Antibody swaps against a Streptomyces cold shock domain protein

The target was a cold shock domain-containing protein from an unclassified Streptomyces.

Target sequence, possibly one domain of the protein: MPRGVVKWFSPEKRWGVIARKEEEPDARVDSVAIQGCFRDQGLRAGDRVVFDVIVDSEGVRAENVRRAGGCC

Starting antibody Fv, with heavy and light chains each numbered sequentially: VH: EVQLVESGGGVVQPGGSLRLSCAASGFTFSDSFMHWVRQAPGKGLEWVSVILFDPSLTYYADSVKGRFSISRDDSKNSLYLQMNSLRTEDTALYYCAKDLLLLPGGRFYGYYGMDVWGQGTTVTVSS VL: QSVLTQPPSASGTPGQRVTISCSGSSSNIGFGYVNWYQQLPGTAPKLLIYSNNKRPSGVPDRFSGSKSGTSASLAISGLQSEDEADYYCAADEIPRGYVFGGGTKLTVL

The predicted pose of the binder on its target:
Amino acid sequence: MPRGVVKWFSPEKRWGVIARKEEEPDARVDSVAIQGCFRDQGLRAGDRVVFDVIVDSEGVRAENVRRAGGCC
Amino acid sequence: EVQLVESGGGVVQPGGSLRLSCAASGFTFSDSFMHWVRQAPGKGLEWVSVILFDPSLTYYADSVKGRFSISRDDSKNSLYLQMNSLRTEDTALYYCAKDLLLLPGGRFYGYYGMDVWGQGTTVTVSS
Amino acid sequence: QSVLTQPPSASGTPGQRVTISCSGSSSNIGFGYVNWYQQLPGTAPKLLIYSNNKRPSGVPDRFSGSKSGTSASLAISGLQSEDEADYYCAADEIPRGYVFGGGTKLTVL
């Protein structure tokens, strides 16, 4: 299961960036991709997350982004 | 041409305050991350602070947290650093710098690469 | 303090290959990307390497970067007298944002 740490997230701009393993590119996360308890709280720098990875011509994107290590 | 010009440096006593400004031109300032970096005389670079394009997202080095406040005015293409409770160890040349947020090919990831720097403004804290 | 460690100095002669090491931790180099900056005497820093091993436009390919684990390295091949400068590694650090190494003064003999 892909894991990462949120580098930053802007609630106003409704997107942010997740850092992955050191050898993998960062992934973009849009607010609509956030699931679980993060849906109401939003993401913050340092949050540990799990997600699905989508790779396309625009780069790496995260989907189904939720808290790593369990439920809320 | 991308340009950054710092101003507002000067001489202050310990405990004093000073406000630095950075005027930006040649890029879409409102889409940028902006940094302050300082360099004490004869010393290395020390990162001070960053503000993201969402101005509520700010981060600080531990050495300045609680004393310095970074801000931006996108309508004036300007970056600011409010420095309070100044100490002698804050004496340095202060640079503003633009982050590599938008790369060729339409990337929107922040990699914290400072690709454009100003010439710096000098802050001296002494009694 | 989460400070990246660099040797304080390095030297070489024209035409040689020189490497500058940068040692960090899992919270910076092991977490994110490494950048390198060149600072010529009396000037502002210039971005030399970003994203571990990529060069901005205008930086010669004799400058190269690499990263392994919590360490990074800048290599300069075909050393030239104009390469005499201070070199800084830098990396993301969660949650504080960014850290620089202490810098390496490169002397070209």

All structures and changes in binding described here came from computation, not experiment.

Round 1. With heavy D54->E, F108->W and Y112->F, predicted binding was much weaker. Heavy D54, in CDR-H2, had hydrogen-bonded to target S10. In CDR-H3, heavy F108 had rested on target W15, and heavy Y112 had grazed target K7. The variant had no reliable pose, so the cause stayed open.

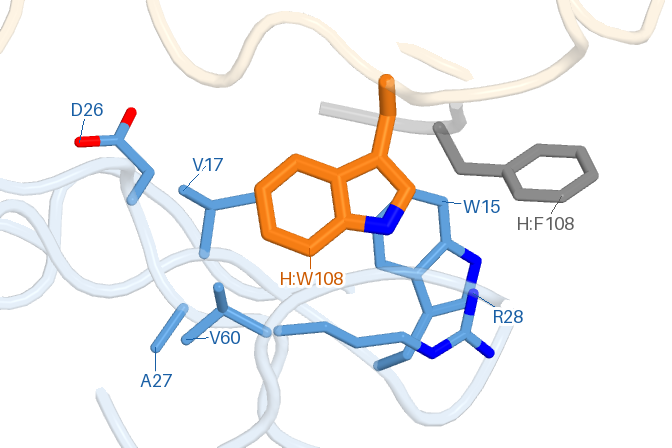
Heavy F108->W near target W15, V17 and R28, with the old side chain gray, the new one orange and target residues blue. The close-ups each come from a single predicted structure, whose polar contacts are dashed; the text goes by what most predictions agree on, which may be fewer bonds.

Round 2. Heavy F53->H and light N52->T lowered predicted affinity. Heavy F53, in CDR-H2, had nestled against target W8, K13 and W15, while light N52, in CDR-L2, had no lasting contact. A smaller, more polar ring may suit those tryptophans less, but no dependable pose emerged.

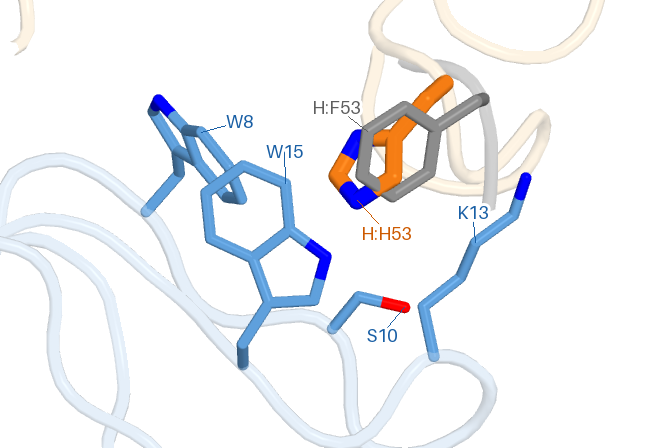
Heavy F53->H beside target W8, S10, K13 and W15.

Round 3. The predicted effect of heavy F53->Q and P104->T was strongly negative. Heavy P104, in CDR-H3, had made no stable contact. The model could not place this variant with confidence; losing the ring at heavy 53 was one plausible reason, and loosening the loop another.

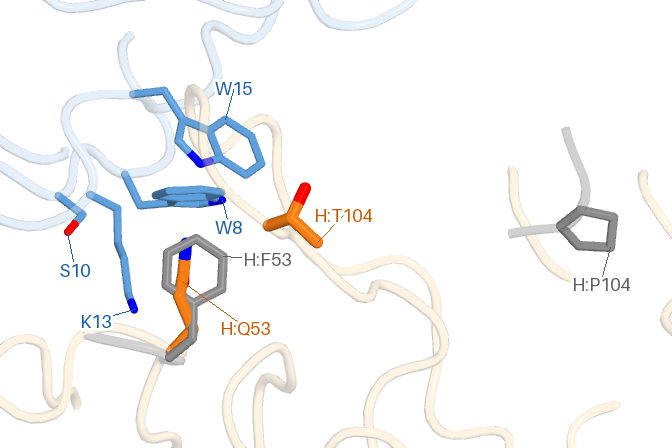
Heavy F53->Q and P104->T, overlaid on the earlier pose, with target W8, K13 and W15.

Round 4. Heavy F53->W alone made the antibody far less likely to bind, by the model. The pose became uncertain although the side chain remained aromatic. This suggested that the spot by target W8 and W15 selects for size and shape too.

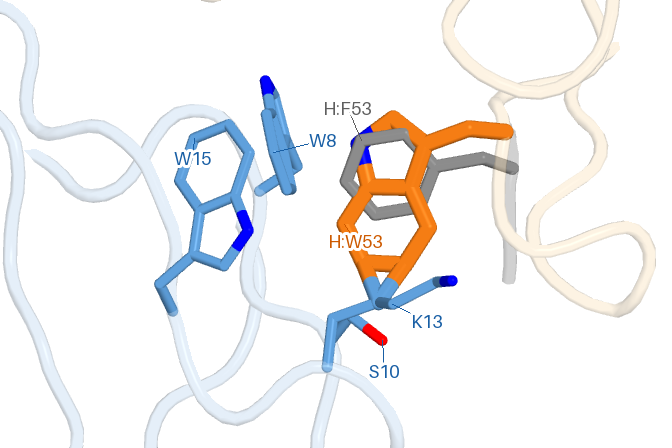
Heavy F53->W beside target W8, K13 and W15.

Round 5. Heavy Y59->F raised predicted affinity and became the baseline. Both rings lay against target A45 from CDR-H2, and dropping the hydroxyl may have suited that small nonpolar partner. Elsewhere, light F31 picked up contacts with target R20 and K21.

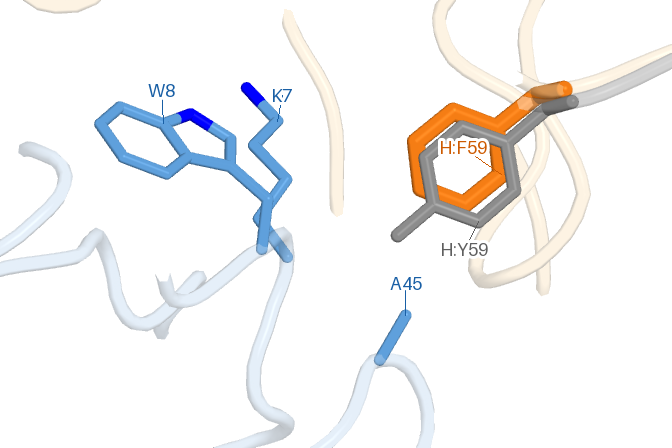
Heavy Y59->F with target K7, W8 and A45.

Round 6. Heavy D54->R, heavy L57->I and light D92->I weakened predicted binding sharply. Both heavy residues had met target S10 from CDR-H2, and light D92, in CDR-L3, had formed a salt bridge with target K7. Arginine might have complemented nearby target E12, but no trustworthy pose appeared and the swaps could not be separated.

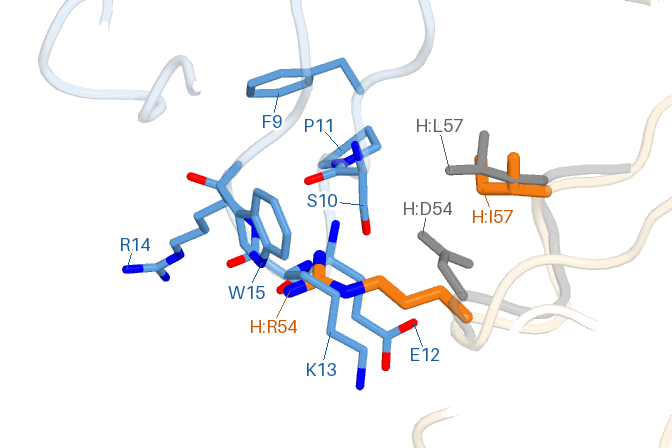
Heavy L57->I and D54->R, overlaid on the earlier pose, near target S10, E12 and K13.

Round 7. Heavy P104->I, heavy Y111->W and light D92->I strengthened predicted binding, and all three joined the baseline. Light I92 traded the salt bridge for packing against target K7, whose hydrocarbon stem can accept nonpolar neighbours. In CDR-H3, heavy W111 brushed target K7 and W8, where tyrosine had lacked a steady contact, and heavy 104 still only skimmed target E58. Heavy R107 gained packing on target W15 and R28 and a salt bridge to target D30. No single swap could be credited, but the bridge to target K7 appeared dispensable.

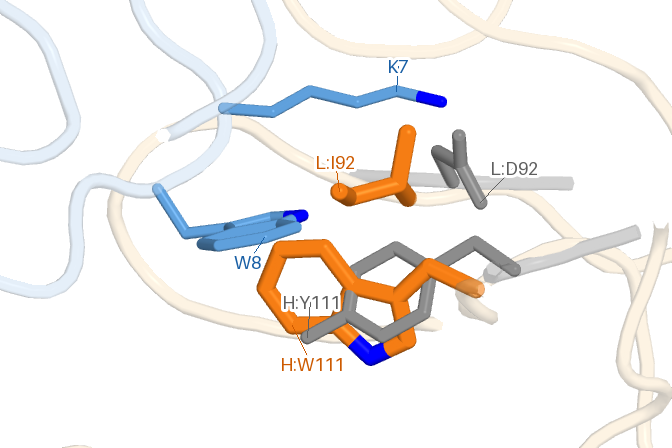
Light D92->I and heavy Y111->W with target K7 and W8.

Round 8. Predicted affinity fell steeply with heavy D54->T and Y109->G. Heavy Y109, in CDR-H3, had covered target W15 and V17, which glycine has no side chain to do. That loss, or disturbing the hydrogen bond from heavy D54 to target S10, could explain the lack of a settled pose.

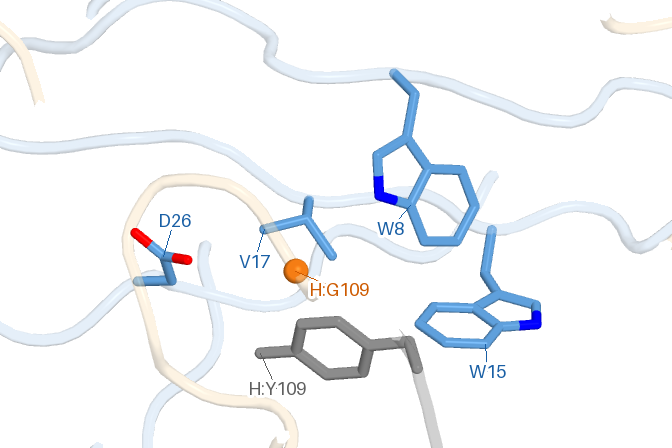
Heavy Y109->G, overlaid on the earlier pose, near target W8, W15 and V17.

Round 9. Light F31->L and Y98->N had a large positive predicted effect, giving a new baseline. In CDR-L1, light F31 had leaned on target V5, A19, R20 and K21, whereas leucine only grazed V5 and R20. Light 98, in CDR-L3, had no regular contact before or after. Light I92 lost its packing on target K7, but the backbones of heavy G110 and W111 gained hydrogen bonds to that lysine, and heavy Y112 settled against target D26. Perhaps the smaller light-chain residues let CDR-H3 seat better; neither was tested alone.

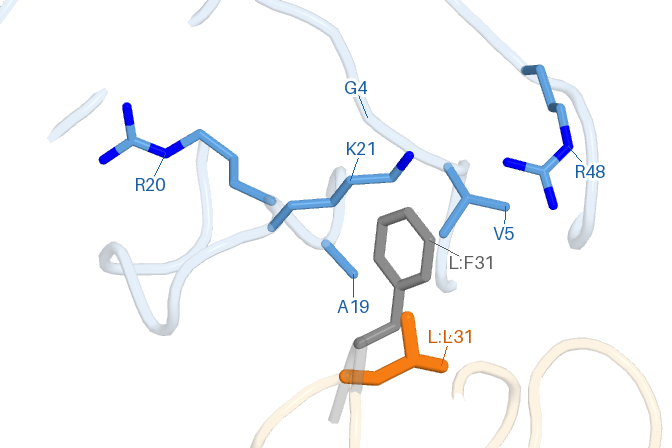
Light F31->L near target V5, A19, R20 and K21.

Round 10. After heavy D54->I, light L31->Q and light I94->W, the model rated binding far less likely. Light L31 had only a faint contact to lose, but light I94, in CDR-L3, had fitted against target V5 and K7. Tryptophan may have crowded that spot, and isoleucine at heavy 54 could not offer target S10 a side-chain hydrogen bond. No reliable pose was available to check either idea.

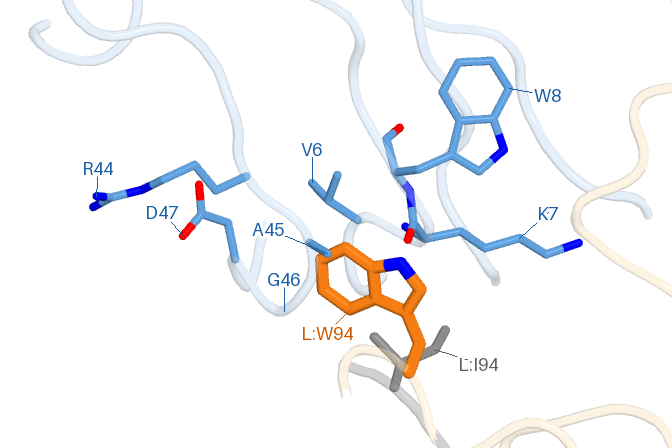
Light I94->W, overlaid on the earlier pose, near target K7, A45 and G46.

Round 11. Heavy F53->L with light L31->K left predicted binding much weaker. Leucine kept heavy 53 nonpolar but removed the flat ring facing target W8 and W15, while lysine brought positive charge to a position near target R20. Either might have mattered, and the pose was uncertain.

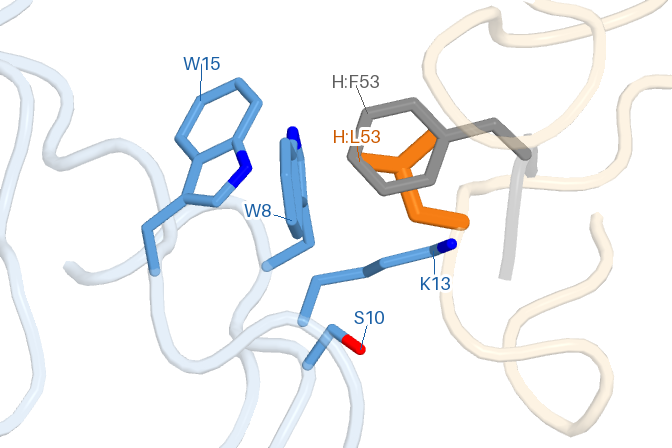
Heavy F53->L beside target W8, K13 and W15.

Round 12. On its own, heavy D54->M had a negative predicted effect. Aspartate had packed against target S10 and hydrogen-bonded to it, while methionine held no steady contact. That short polar link apparently outweighed any repulsion from target E12.

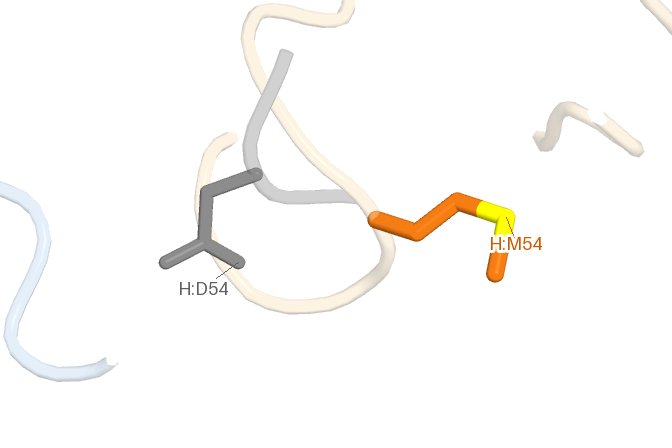
Heavy D54->M, with the old binder overlaid on the new pose and no target residue near enough to draw.

Round 13. Heavy G105->R, R107->S and Y112->M, all in CDR-H3, brought a large fall in predicted affinity. Heavy R105 pressed on target E58, which glycine had only skimmed, and heavy S107 hydrogen-bonded to that residue's backbone. However, the hold of heavy R107 on target W15, R28 and D30 vanished. Heavy M112 lost the tyrosine's hydrogen bond to target D26, and heavy Y109 came off target W15. The new contacts seemed poor compensation.

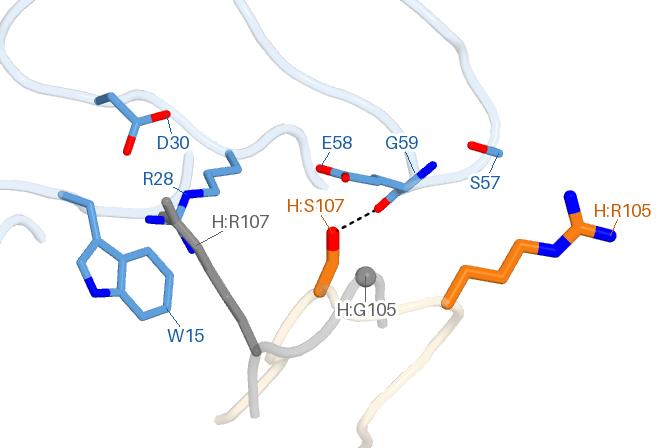
Heavy R107->S and G105->R with target W15, R28, D30 and E58.

Round 14. Heavy F33->K, G110->D and W111->D made binding much less likely, by the model. Heavy F33, in CDR-H1, had sat against target W8, and the other two had held target K7 through their backbones. Acids near a lysine can look attractive, but these may have distorted the loop or repelled target D26. No convincing pose was found.

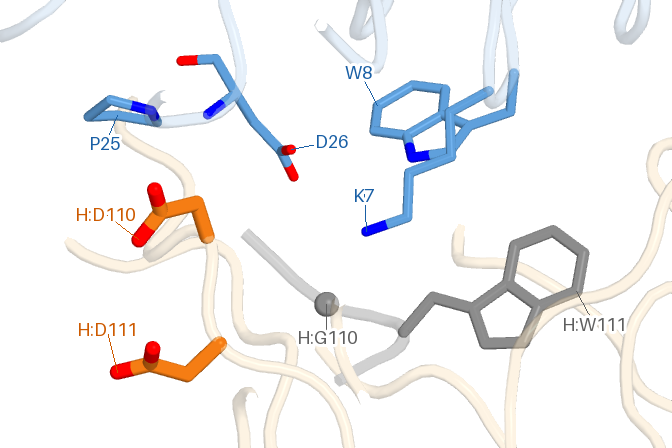
Heavy G110->D and W111->D, overlaid on the earlier pose, near target K7, W8 and D26.

Round 15. For heavy F33->W alone, predicted binding was far weaker. The larger ring still met target W8, but heavy Y112 lost its packing on target D26. The added bulk may have shifted the fit, though the contacts hardly explained so large a drop.

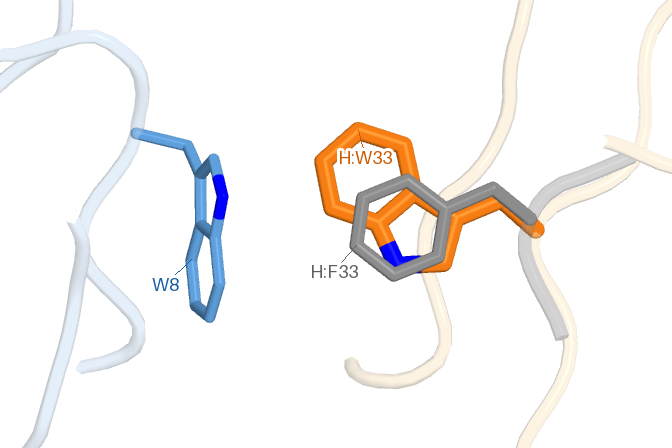
Heavy F33->W with target W8.

Round 16. Heavy D54->H, G105->N and R107->M cut predicted affinity severely. Heavy H54 lay against target E12 instead of bonding to target S10, which heavy F53 now touched. Heavy N105 merely brushed target S57, E58 and G59. Heavy M107 kept contact with target R28 but lost W15 and the D30 salt bridge. The two missing polar links were plausible causes.

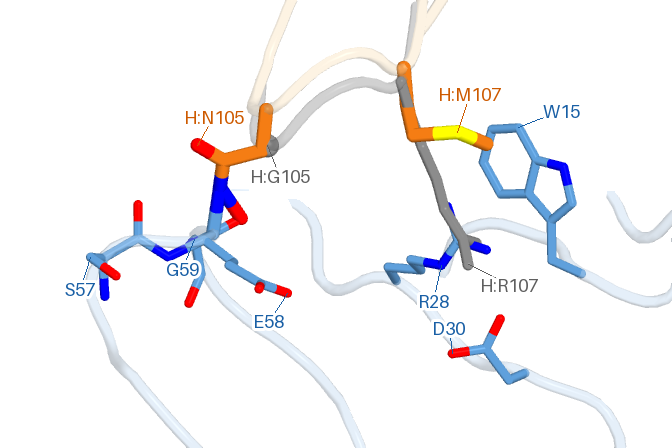
Heavy R107->M and G105->N with target W15, R28, D30 and E58.

The best design was the baseline from round 9, carrying heavy Y59->F, P104->I and Y111->W, and light F31->L, D92->I and Y98->N. Its predicted binding was far stronger than at the start, with a confidently modelled interface.

Final sequence: VH: EVQLVESGGGVVQPGGSLRLSCAASGFTFSDSFMHWVRQAPGKGLEWVSVILFDPSLTFYADSVKGRFSISRDDSKNSLYLQMNSLRTEDTALYYCAKDLLLLIGGRFYGWYGMDVWGQGTTVTVSS VL: QSVLTQPPSASGTPGQRVTISCSGSSSNIGLGYVNWYQQLPGTAPKLLIYSNNKRPSGVPDRFSGSKSGTSASLAISGLQSEDEADYYCAAIEIPRGNVFGGGTKLTVL

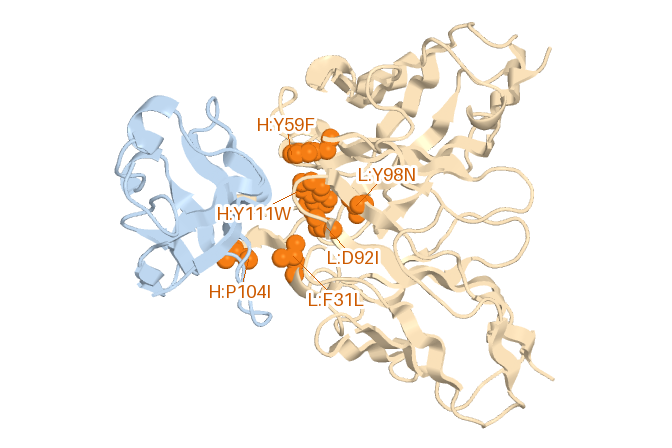
The final complex, target pale blue and binder pale orange, with side chains that differ from the start as orange spheres.

So what did this target want? The predictions favored nonpolar cover for its exposed strand tryptophans: heavy F33, L52 and F53 on target W8, and heavy F53 and Y109 on target W15. They also favored phenylalanine at heavy 59 against target A45, and kept light I94 against target V5 and K7.

Around that core, the preferred polar links were heavy D54 to target S10, heavy R107 to target D30, the backbones of heavy G110 and W111 to target K7, and heavy Y112 and light Y33 to target D26. A salt bridge to target K7 was not required, nor was a large ring at light 31.

The predictions argued against enlarging heavy F33 or F53 to tryptophan. Every variant that replaced heavy F53, D54 or R107 also fared worse, although most carried other swaps, and the evidence on heavy R107 came only from combinations.